The binder covers a surface of the bacterial YjdM C-terminal domain-containing protein that is built from β-strands and their adjoining loops. Leucines, valines and a phenylalanine lie there among many lysines, an arginine and a few acidic residues.

Target sequence: MAVVDVNGVELQSGDNIVVIKDLKLKGSKNSVKQGTKAKIRLTKNENEVECKLDKLGTVVLKTEFIRKA

Starting minibinder, 78 residues: SLRARAARIVREEFPDRRARIEFDRDDEDDEAGRVYVNVYFDDDPSGEPANVYVVFYKDDGDDPDQWEAEFVFVAEPQ

The binder's fourth strand makes backbone hydrogen bonds with target Lys24, Thr58 and Val60, while a cluster of binder aspartates meets target Lys44. All structures and binding effects here are predicted rather than measured. Each design adds mutations to the best binder so far.

## Design 1: V72S, V74F, A75L

All three mutations fall in the fourth strand. Binder Val72 touches target Thr58 and Val60, binder Val74 touches target Val60, and binder Ala75 rests against target Leu23. With these mutations in place, the binder is predicted to underperform the starting design. No reliable bound structure emerges, so the loss cannot be traced to a contact.

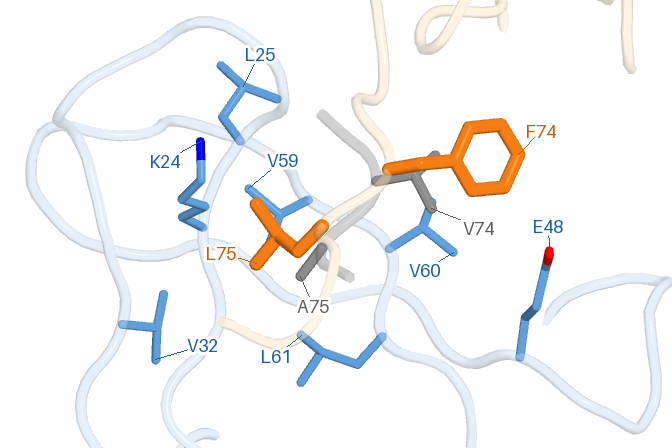
A75L and V74F near target Leu25, Val59 and Val60, with old side chains gray, new ones orange and target residues blue. Here and below, any dashes link polar atoms that lie close in one sampled model; the text follows the consensus of the predictions, so the two can differ.

## Design 2: A75V

Binder Ala75 touches target Leu23 and pairs its backbone with target Val60. Relative to the starting design, A75V is predicted to disfavor complex formation. The binder's placement becomes uncertain, but a branched side chain plausibly needs more room than the paired strands allow.

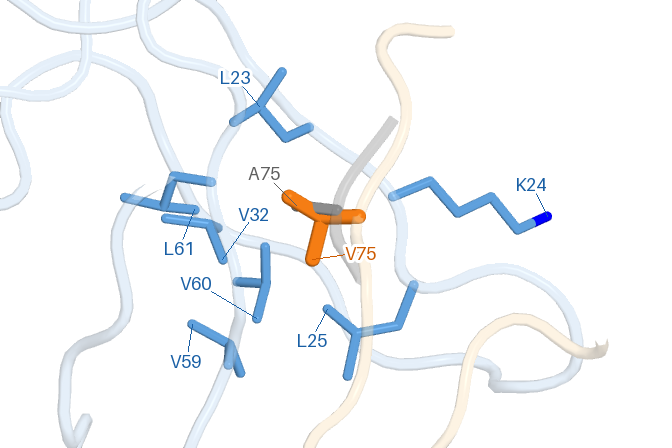
A75V among target Leu23, Leu25, Val60 and Leu61.

## Design 3: E70D, V72D, V74A

Along the same strand, binder Glu70 hydrogen-bonds to target Thr58, and the two valines contact target Val60. Predicted affinity for this variant is compromised, so the starting design stays. The model cannot place the binder with confidence. Losing nonpolar, strand-favoring valines may contribute.

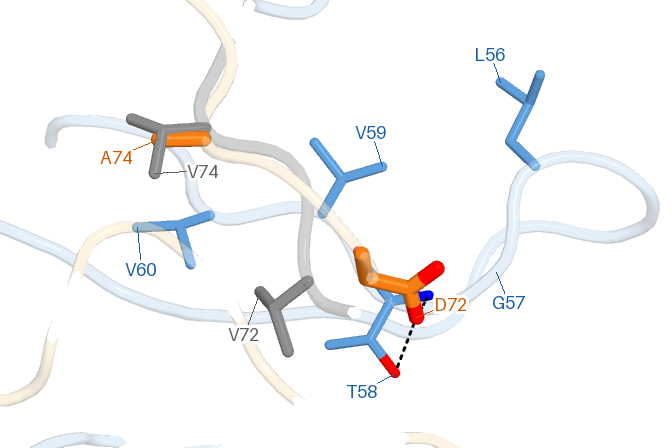
V72D and V74A beside target Thr58, Val59 and Val60.

## Design 4: V52A, F71I, P77D

Binder Val52, in the third strand, has no lasting target contact. In the fourth, Phe71 grazes target Thr58, and binder Pro77 lies against target Leu23 and Phe65. As for this combination, the binder ends up binding far better in the prediction, and all three mutations carry forward.

Binder Asp77 still touches target Phe65 and forms a salt bridge with target Lys21, while the other two mutations add no contacts. Elsewhere, binder Phe41 meets target Gly27 and binder Ser46 hydrogen-bonds to target Lys26. The gain could reflect the charge pair or a better-seated binder; no single mutation can take the credit.

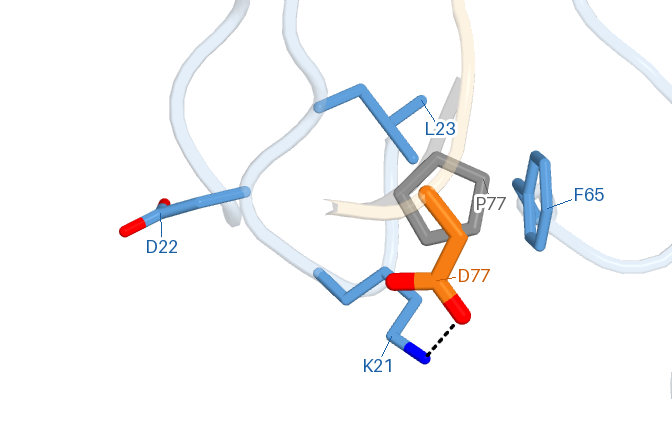
P77D with target Lys21, Asp22, Leu23 and Phe65.

## Design 5: D26S

Binder Asp26 sits in a loop against target Lys44. Owing to D26S, the complex is expected to weaken. The serine makes no lasting contact, and binder Asp29 loses its salt bridge to that lysine, suggesting that the acidic residues hold it as a group.

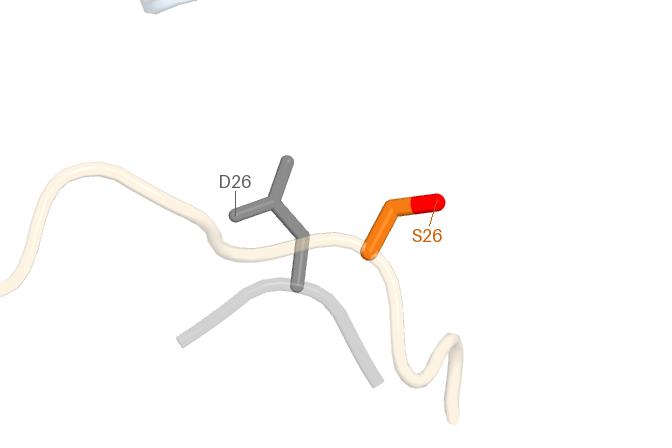
D26S, with the old binder laid onto the new pose and no target residue near enough to draw.

## Design 6: F41N, N51H, E70R

Binder Phe41, in the second strand, covers target Lys26 and Gly27. Binder Asn51, in the third, brushes the same lysine, and binder Glu70 hydrogen-bonds to target Thr58. Judged against the best design so far, this variant's predicted hold is far looser.

The histidine contacts target Lys26, but binder Asn41 loses touch with the target and binder Arg70 lies near target Lys52. Lost aromatic packing and repulsion between positive charges are both plausible costs.

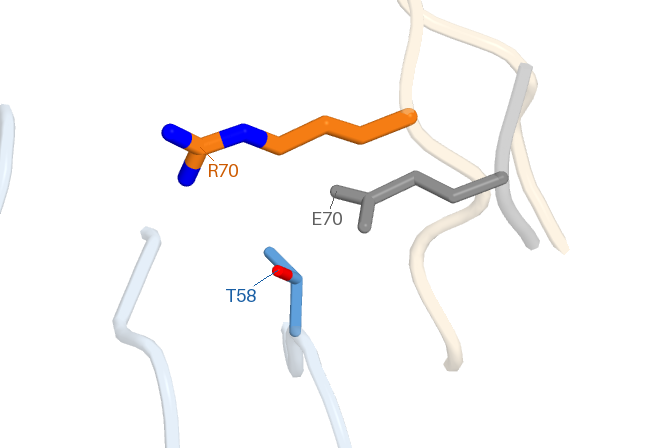
E70R beside target Thr58.

## Design 7: F41H, A50W, E70N

Binder Phe41 and Glu70 start with those same contacts, and binder Ala50, in a loop, skims target Lys26. With these mutations in place, the modelled binder falls far short of the best design so far.

Binder Asn70 keeps the hydrogen bond to target Thr58, and the tryptophan reaches target Gly27. However, binder His41 disengages and binder Ser46 loses its bonds to target Lys26. The added ring apparently cannot replace the original fit around this loop.

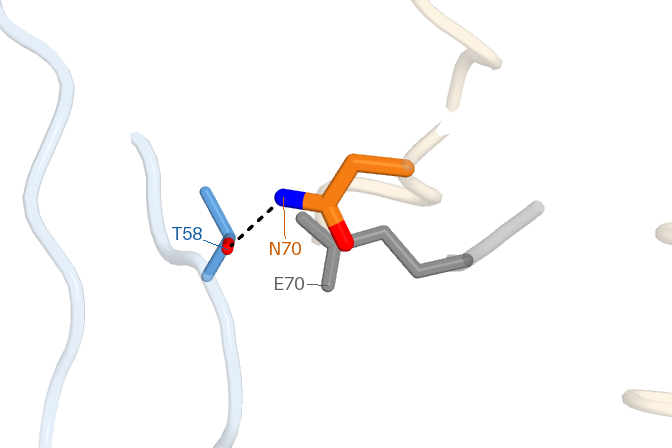
E70N next to target Thr58.

## Design 8: E28W, D29W, F73V

In the binder's second helix, Glu28 grazes target Lys44 and its neighbor Asp29 forms a salt bridge with it. Binder Phe73 touches target Leu25 and Ser28, pairing its backbone with target Thr58 and Val60. Relative to the best design so far, these mutations seem to disfavor the modelled complex.

Binder Trp28 leans on the lysine, but the salt bridge is gone. Binder Val73 keeps target Leu25 yet loses the backbone bond to target Thr58. Either loss could matter.

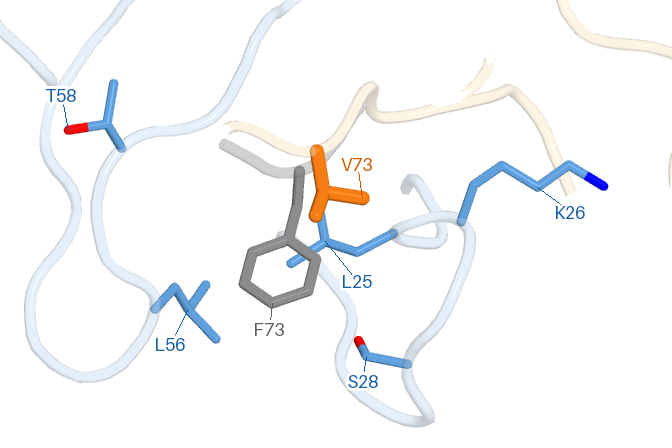
F73V among target Leu25, Lys26, Ser28 and Thr58.

## Design 9: R34L, D44I, I71T

Binder Arg34, in the second strand, lies against target Arg41 despite their like charges. The binder's loop residue Asp44 and strand residue Ile71 lightly touch target Lys26 and Thr58, respectively. Computed affinity is severely compromised.

Binder Leu34 makes no lasting contact. Binder Ile44 meets target Gly27, but binder Phe14 and Ser46 lose contacts with that loop. Any relief of repulsion seems outweighed by these losses.

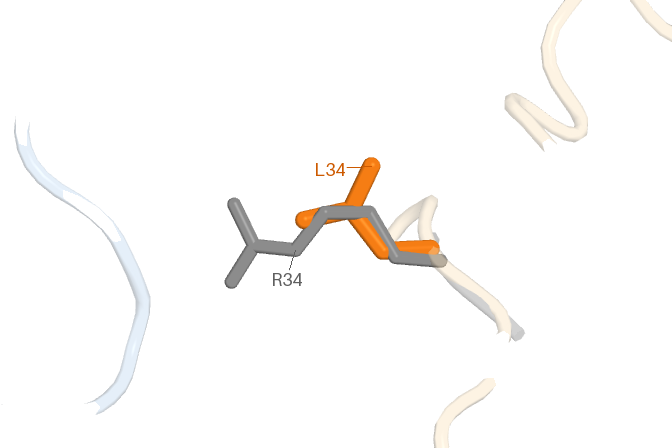
R34L, with the old binder overlaid on the new pose and no target residue within drawing range.

## Design 10: V55L, F73Y, D77P

Binder Val55, in the third strand, has no regular target partner. Binder Phe73 touches target Leu25 and Ser28, and binder Asp77 contacts target Lys21 and Phe65. As for these mutations, the binder is predicted to bind better, and all three are kept.

The tyrosine preserves the phenylalanine's contacts, the leucine stays off the interface, and binder Glu48 gains a backbone hydrogen bond to target Lys62. The restored proline touches only target Phe65, so the salt bridge from design 4 appears dispensable. These contacts do not clearly explain the gain.

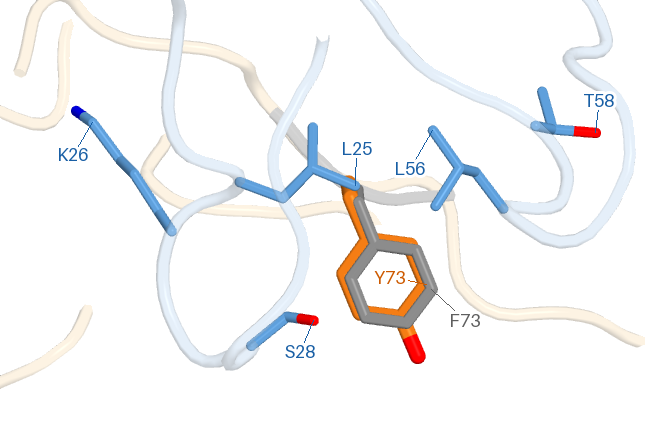
F73Y with target Leu25, Ser28, Leu56 and Thr58.

## Design 11: V72S

Binder Val72 now rests on target Thr58 and Val59. Owing to V72S, the modelled complex weakens. The serine keeps only the threonine contact, suggesting that this position benefits from valine's nonpolar bulk and preference for strands.

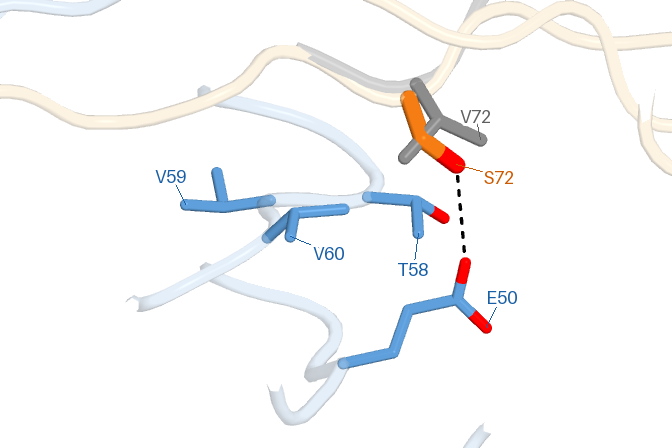
V72S near target Thr58, Val59 and Val60.

## Design 12: N51H

Binder Asn51 only brushes target Lys26. Judged against the best design so far, the N51H variant's predicted hold is looser. Histidine touches and hydrogen-bonds to the lysine, but binder Ser46 and Glu48 lose backbone hydrogen bonds, and binder Pro49 parts from target Glu48. The ring may gain its contact by disturbing the neighboring binder loop.

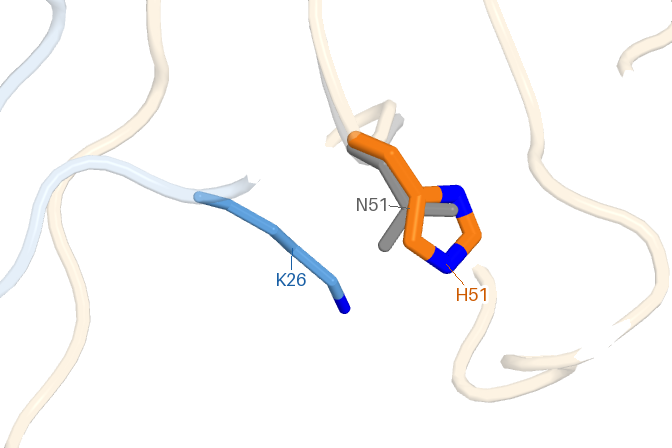
N51H beside target Lys26.

## Design 13: F41L, A75Q, E76R

Binder Phe41 covers target Lys26 and Gly27, and binder Ala75 touches target Leu23. Binder Glu76 pairs its backbone with target Lys24 and forms a salt bridge with target Lys26. With these mutations in place, the binder is predicted to underperform the best design so far by a wide margin.

No trustworthy bound arrangement is found. Crowding at binder position 75 would fit design 2, and reversing a charge beside lysines may add to the cost.

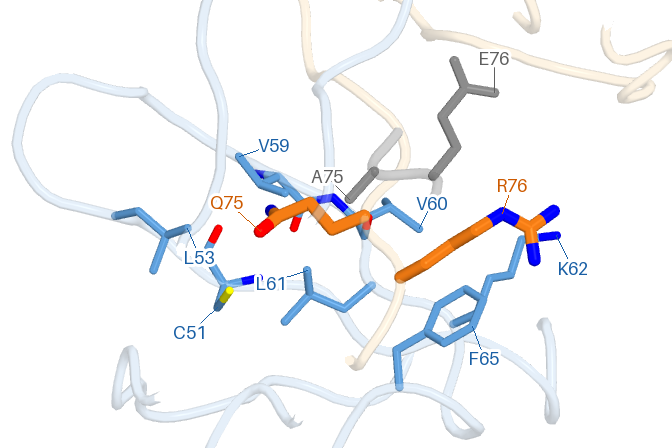
A75Q and E76R, laid onto the earlier design's pose, near target Val60, Lys62 and Phe65.

## Design 14: N51E, Y57R, V74P

In the binder's third strand, Asn51 and Tyr57 graze target Lys26 and Lys52, respectively. Binder Val74 shares a backbone hydrogen bond with target Lys26. Relative to the best design so far, these mutations strongly disfavor complex formation in the prediction.

The glutamate forms a salt bridge with target Lys26, and the proline retains the backbone bond. However, binder Arg57 presses against target Arg41. That repulsion, or strain from proline in a strand, may outweigh the new charge pair.

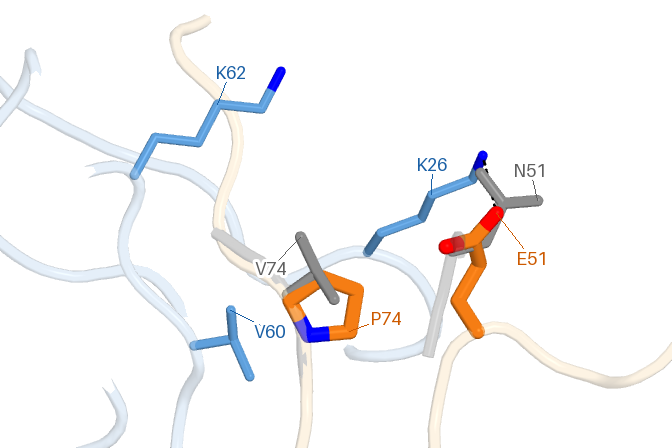
V74P and N51E with target Lys26, Val60 and Lys62.

## Design 15: P49Y, N51Q, E76N

Binder Pro49, in a loop, touches target Glu48. Binder Asn51 skims target Lys26, with which binder Glu76 forms a salt bridge. Predicted affinity drops sharply.

Binder Tyr49 and Asn76 both contact target Lys62, while the glutamine stays marginal. Position 76 loses its salt bridge, and binder Phe41 leaves target Lys26 and Gly27, so a poorer grip on that loop is a likely cause.

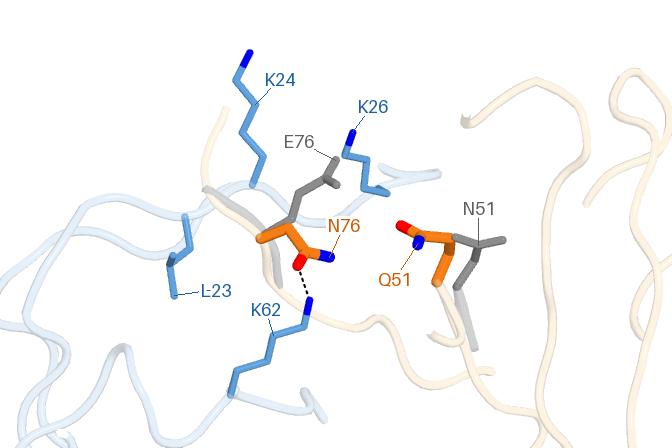
E76N and N51Q near target Lys24, Lys26 and Lys62.

## Design 16: R34Y, D44E, P77V

Binder Arg34 and Pro77 rest on target Arg41 and Phe65, respectively, and binder Asp44 grazes target Lys26. As for this trio, the modelled binder ends up binding worse.

Valine and glutamate keep their predecessors' contacts, but tyrosine scarcely reaches target Arg41. Binder Phe41 and Ser46 also release target Lys26, so part of the cost may be indirect.

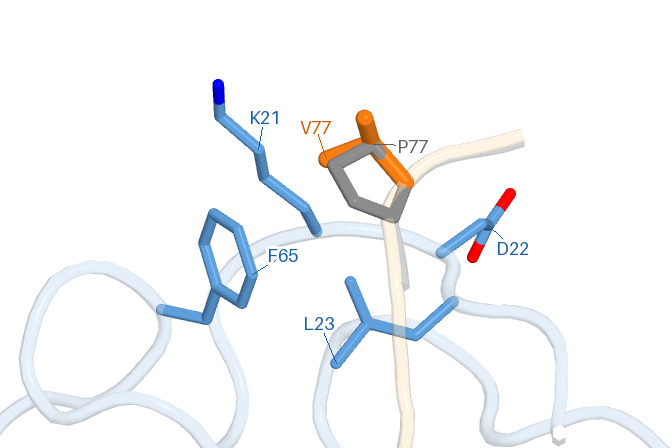
P77V beside target Lys21, Leu23 and Phe65.

## Design 17: R34L, D44W, Y73L

Binder Arg34 and Asp44 begin as before, and binder Tyr73 lies against target Leu25 and Ser28. Owing to these mutations, the complex is expected to weaken greatly.

Binder Leu73 keeps the strand pairing but trades target Ser28 for Gly27, and the tryptophan adds little contact. Target Arg41 loses binder positions 34 and 36 as partners, and binder Ser46 releases target Lys26. Backbone pairing alone seems insufficient.

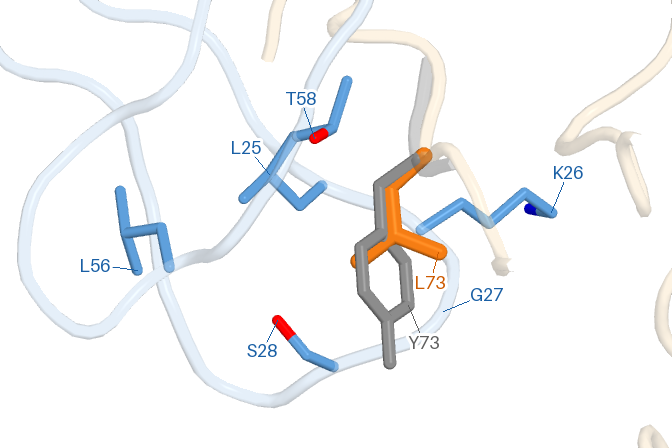
Y73L among target Leu25, Gly27, Ser28 and Thr58.

## Design 18: N51D

Binder Asn51 makes only glancing contact with target Lys26. Judged against the best design so far, the N51D variant's predicted hold is firmer, and the mutation is kept.

The aspartate lies against the lysine and forms a salt bridge. Binder Asp44 also closes on that lysine, and binder Asp26 pairs with target Lys44, although binder Ser46 loses its backbone bond. Aspartate probably helps by adding a complementary charge without histidine's bulk.

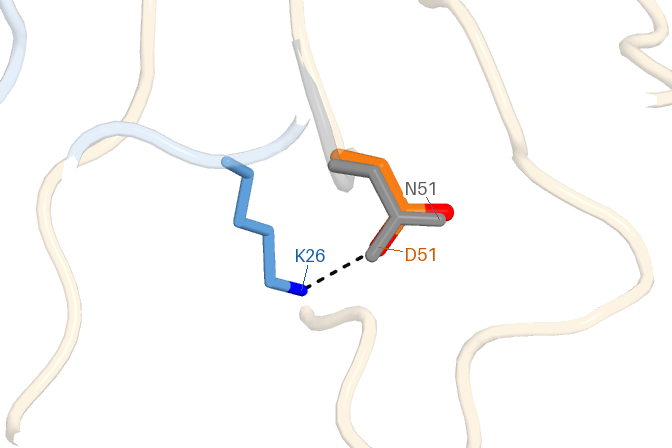
N51D next to target Lys26.

## Design 19: R34Y, S46D, W67Y

Binder Arg34 touches target Arg41 and now forms a salt bridge with target Glu50. In the binder's loops, Trp67 has no lasting target contact and Ser46 hydrogen-bonds to target Lys26. With these mutations in place, predicted binding falls far below that of the best design so far.

Binder Tyr34 hydrogen-bonds to target Arg41 but cannot replace the salt bridge. Neither new loop residue engages the target, and binder Asp26 and Asp29 lose their bridges to target Lys44. The cost probably spreads over several polar contacts.

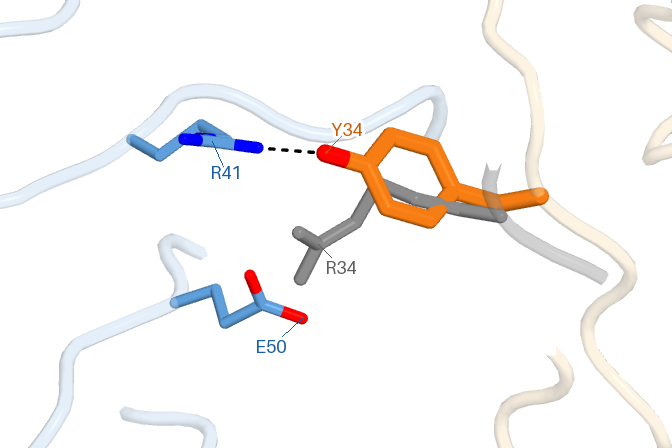
R34Y with target Arg41 and Glu50.

## What the predictions favor

Design 18 is the best overall and is predicted to bind far better than the start. It carries N51D, V52A, V55L, F71I and F73Y, with position 77 back at proline.

Final sequence: SLRARAARIVREEFPDRRARIEFDRDDEDDEAGRVYVNVYFDDDPSGEPADAYVLFYKDDGDDPDQWEAEIVYVAEPQ

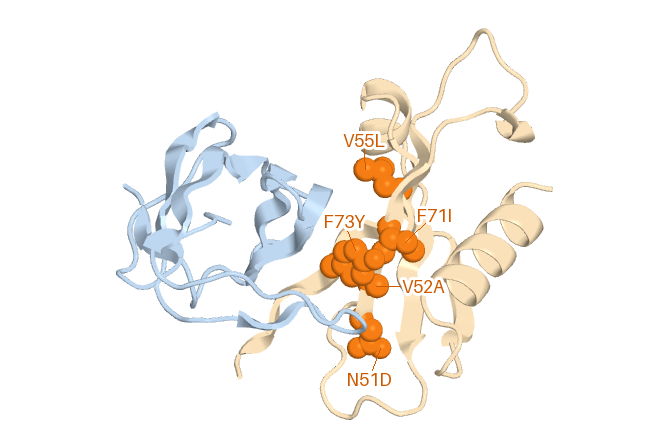
The final complex, with the target pale blue, the binder pale orange and side chains that differ from the start as orange spheres.

The predictions favor a binder strand paired with the backbone of target Lys24, Lys26, Thr58 and Val60. On that binder strand, single mutations support a nonpolar valine at 72 and a small alanine at 75. Combined mutations suggest, less firmly, an aromatic ring at 73 and glutamates at 70 and 76.

Around target Lys26 and Gly27, the favored binder has a compact acid at 51, apparently supported by its own Phe41 and Ser46. Target Lys44 suits the acidic cluster of binder Asp24, Asp26 and Asp29. Binder Arg34 also seems worth keeping, since it can pair with target Glu50, though it is never mutated alone.

The predictions argue against enlarging binder position 75, removing acids beside the target's lysines, introducing arginines near its positive residues, and adding bulk that displaces the binder's contacts around target Lys26.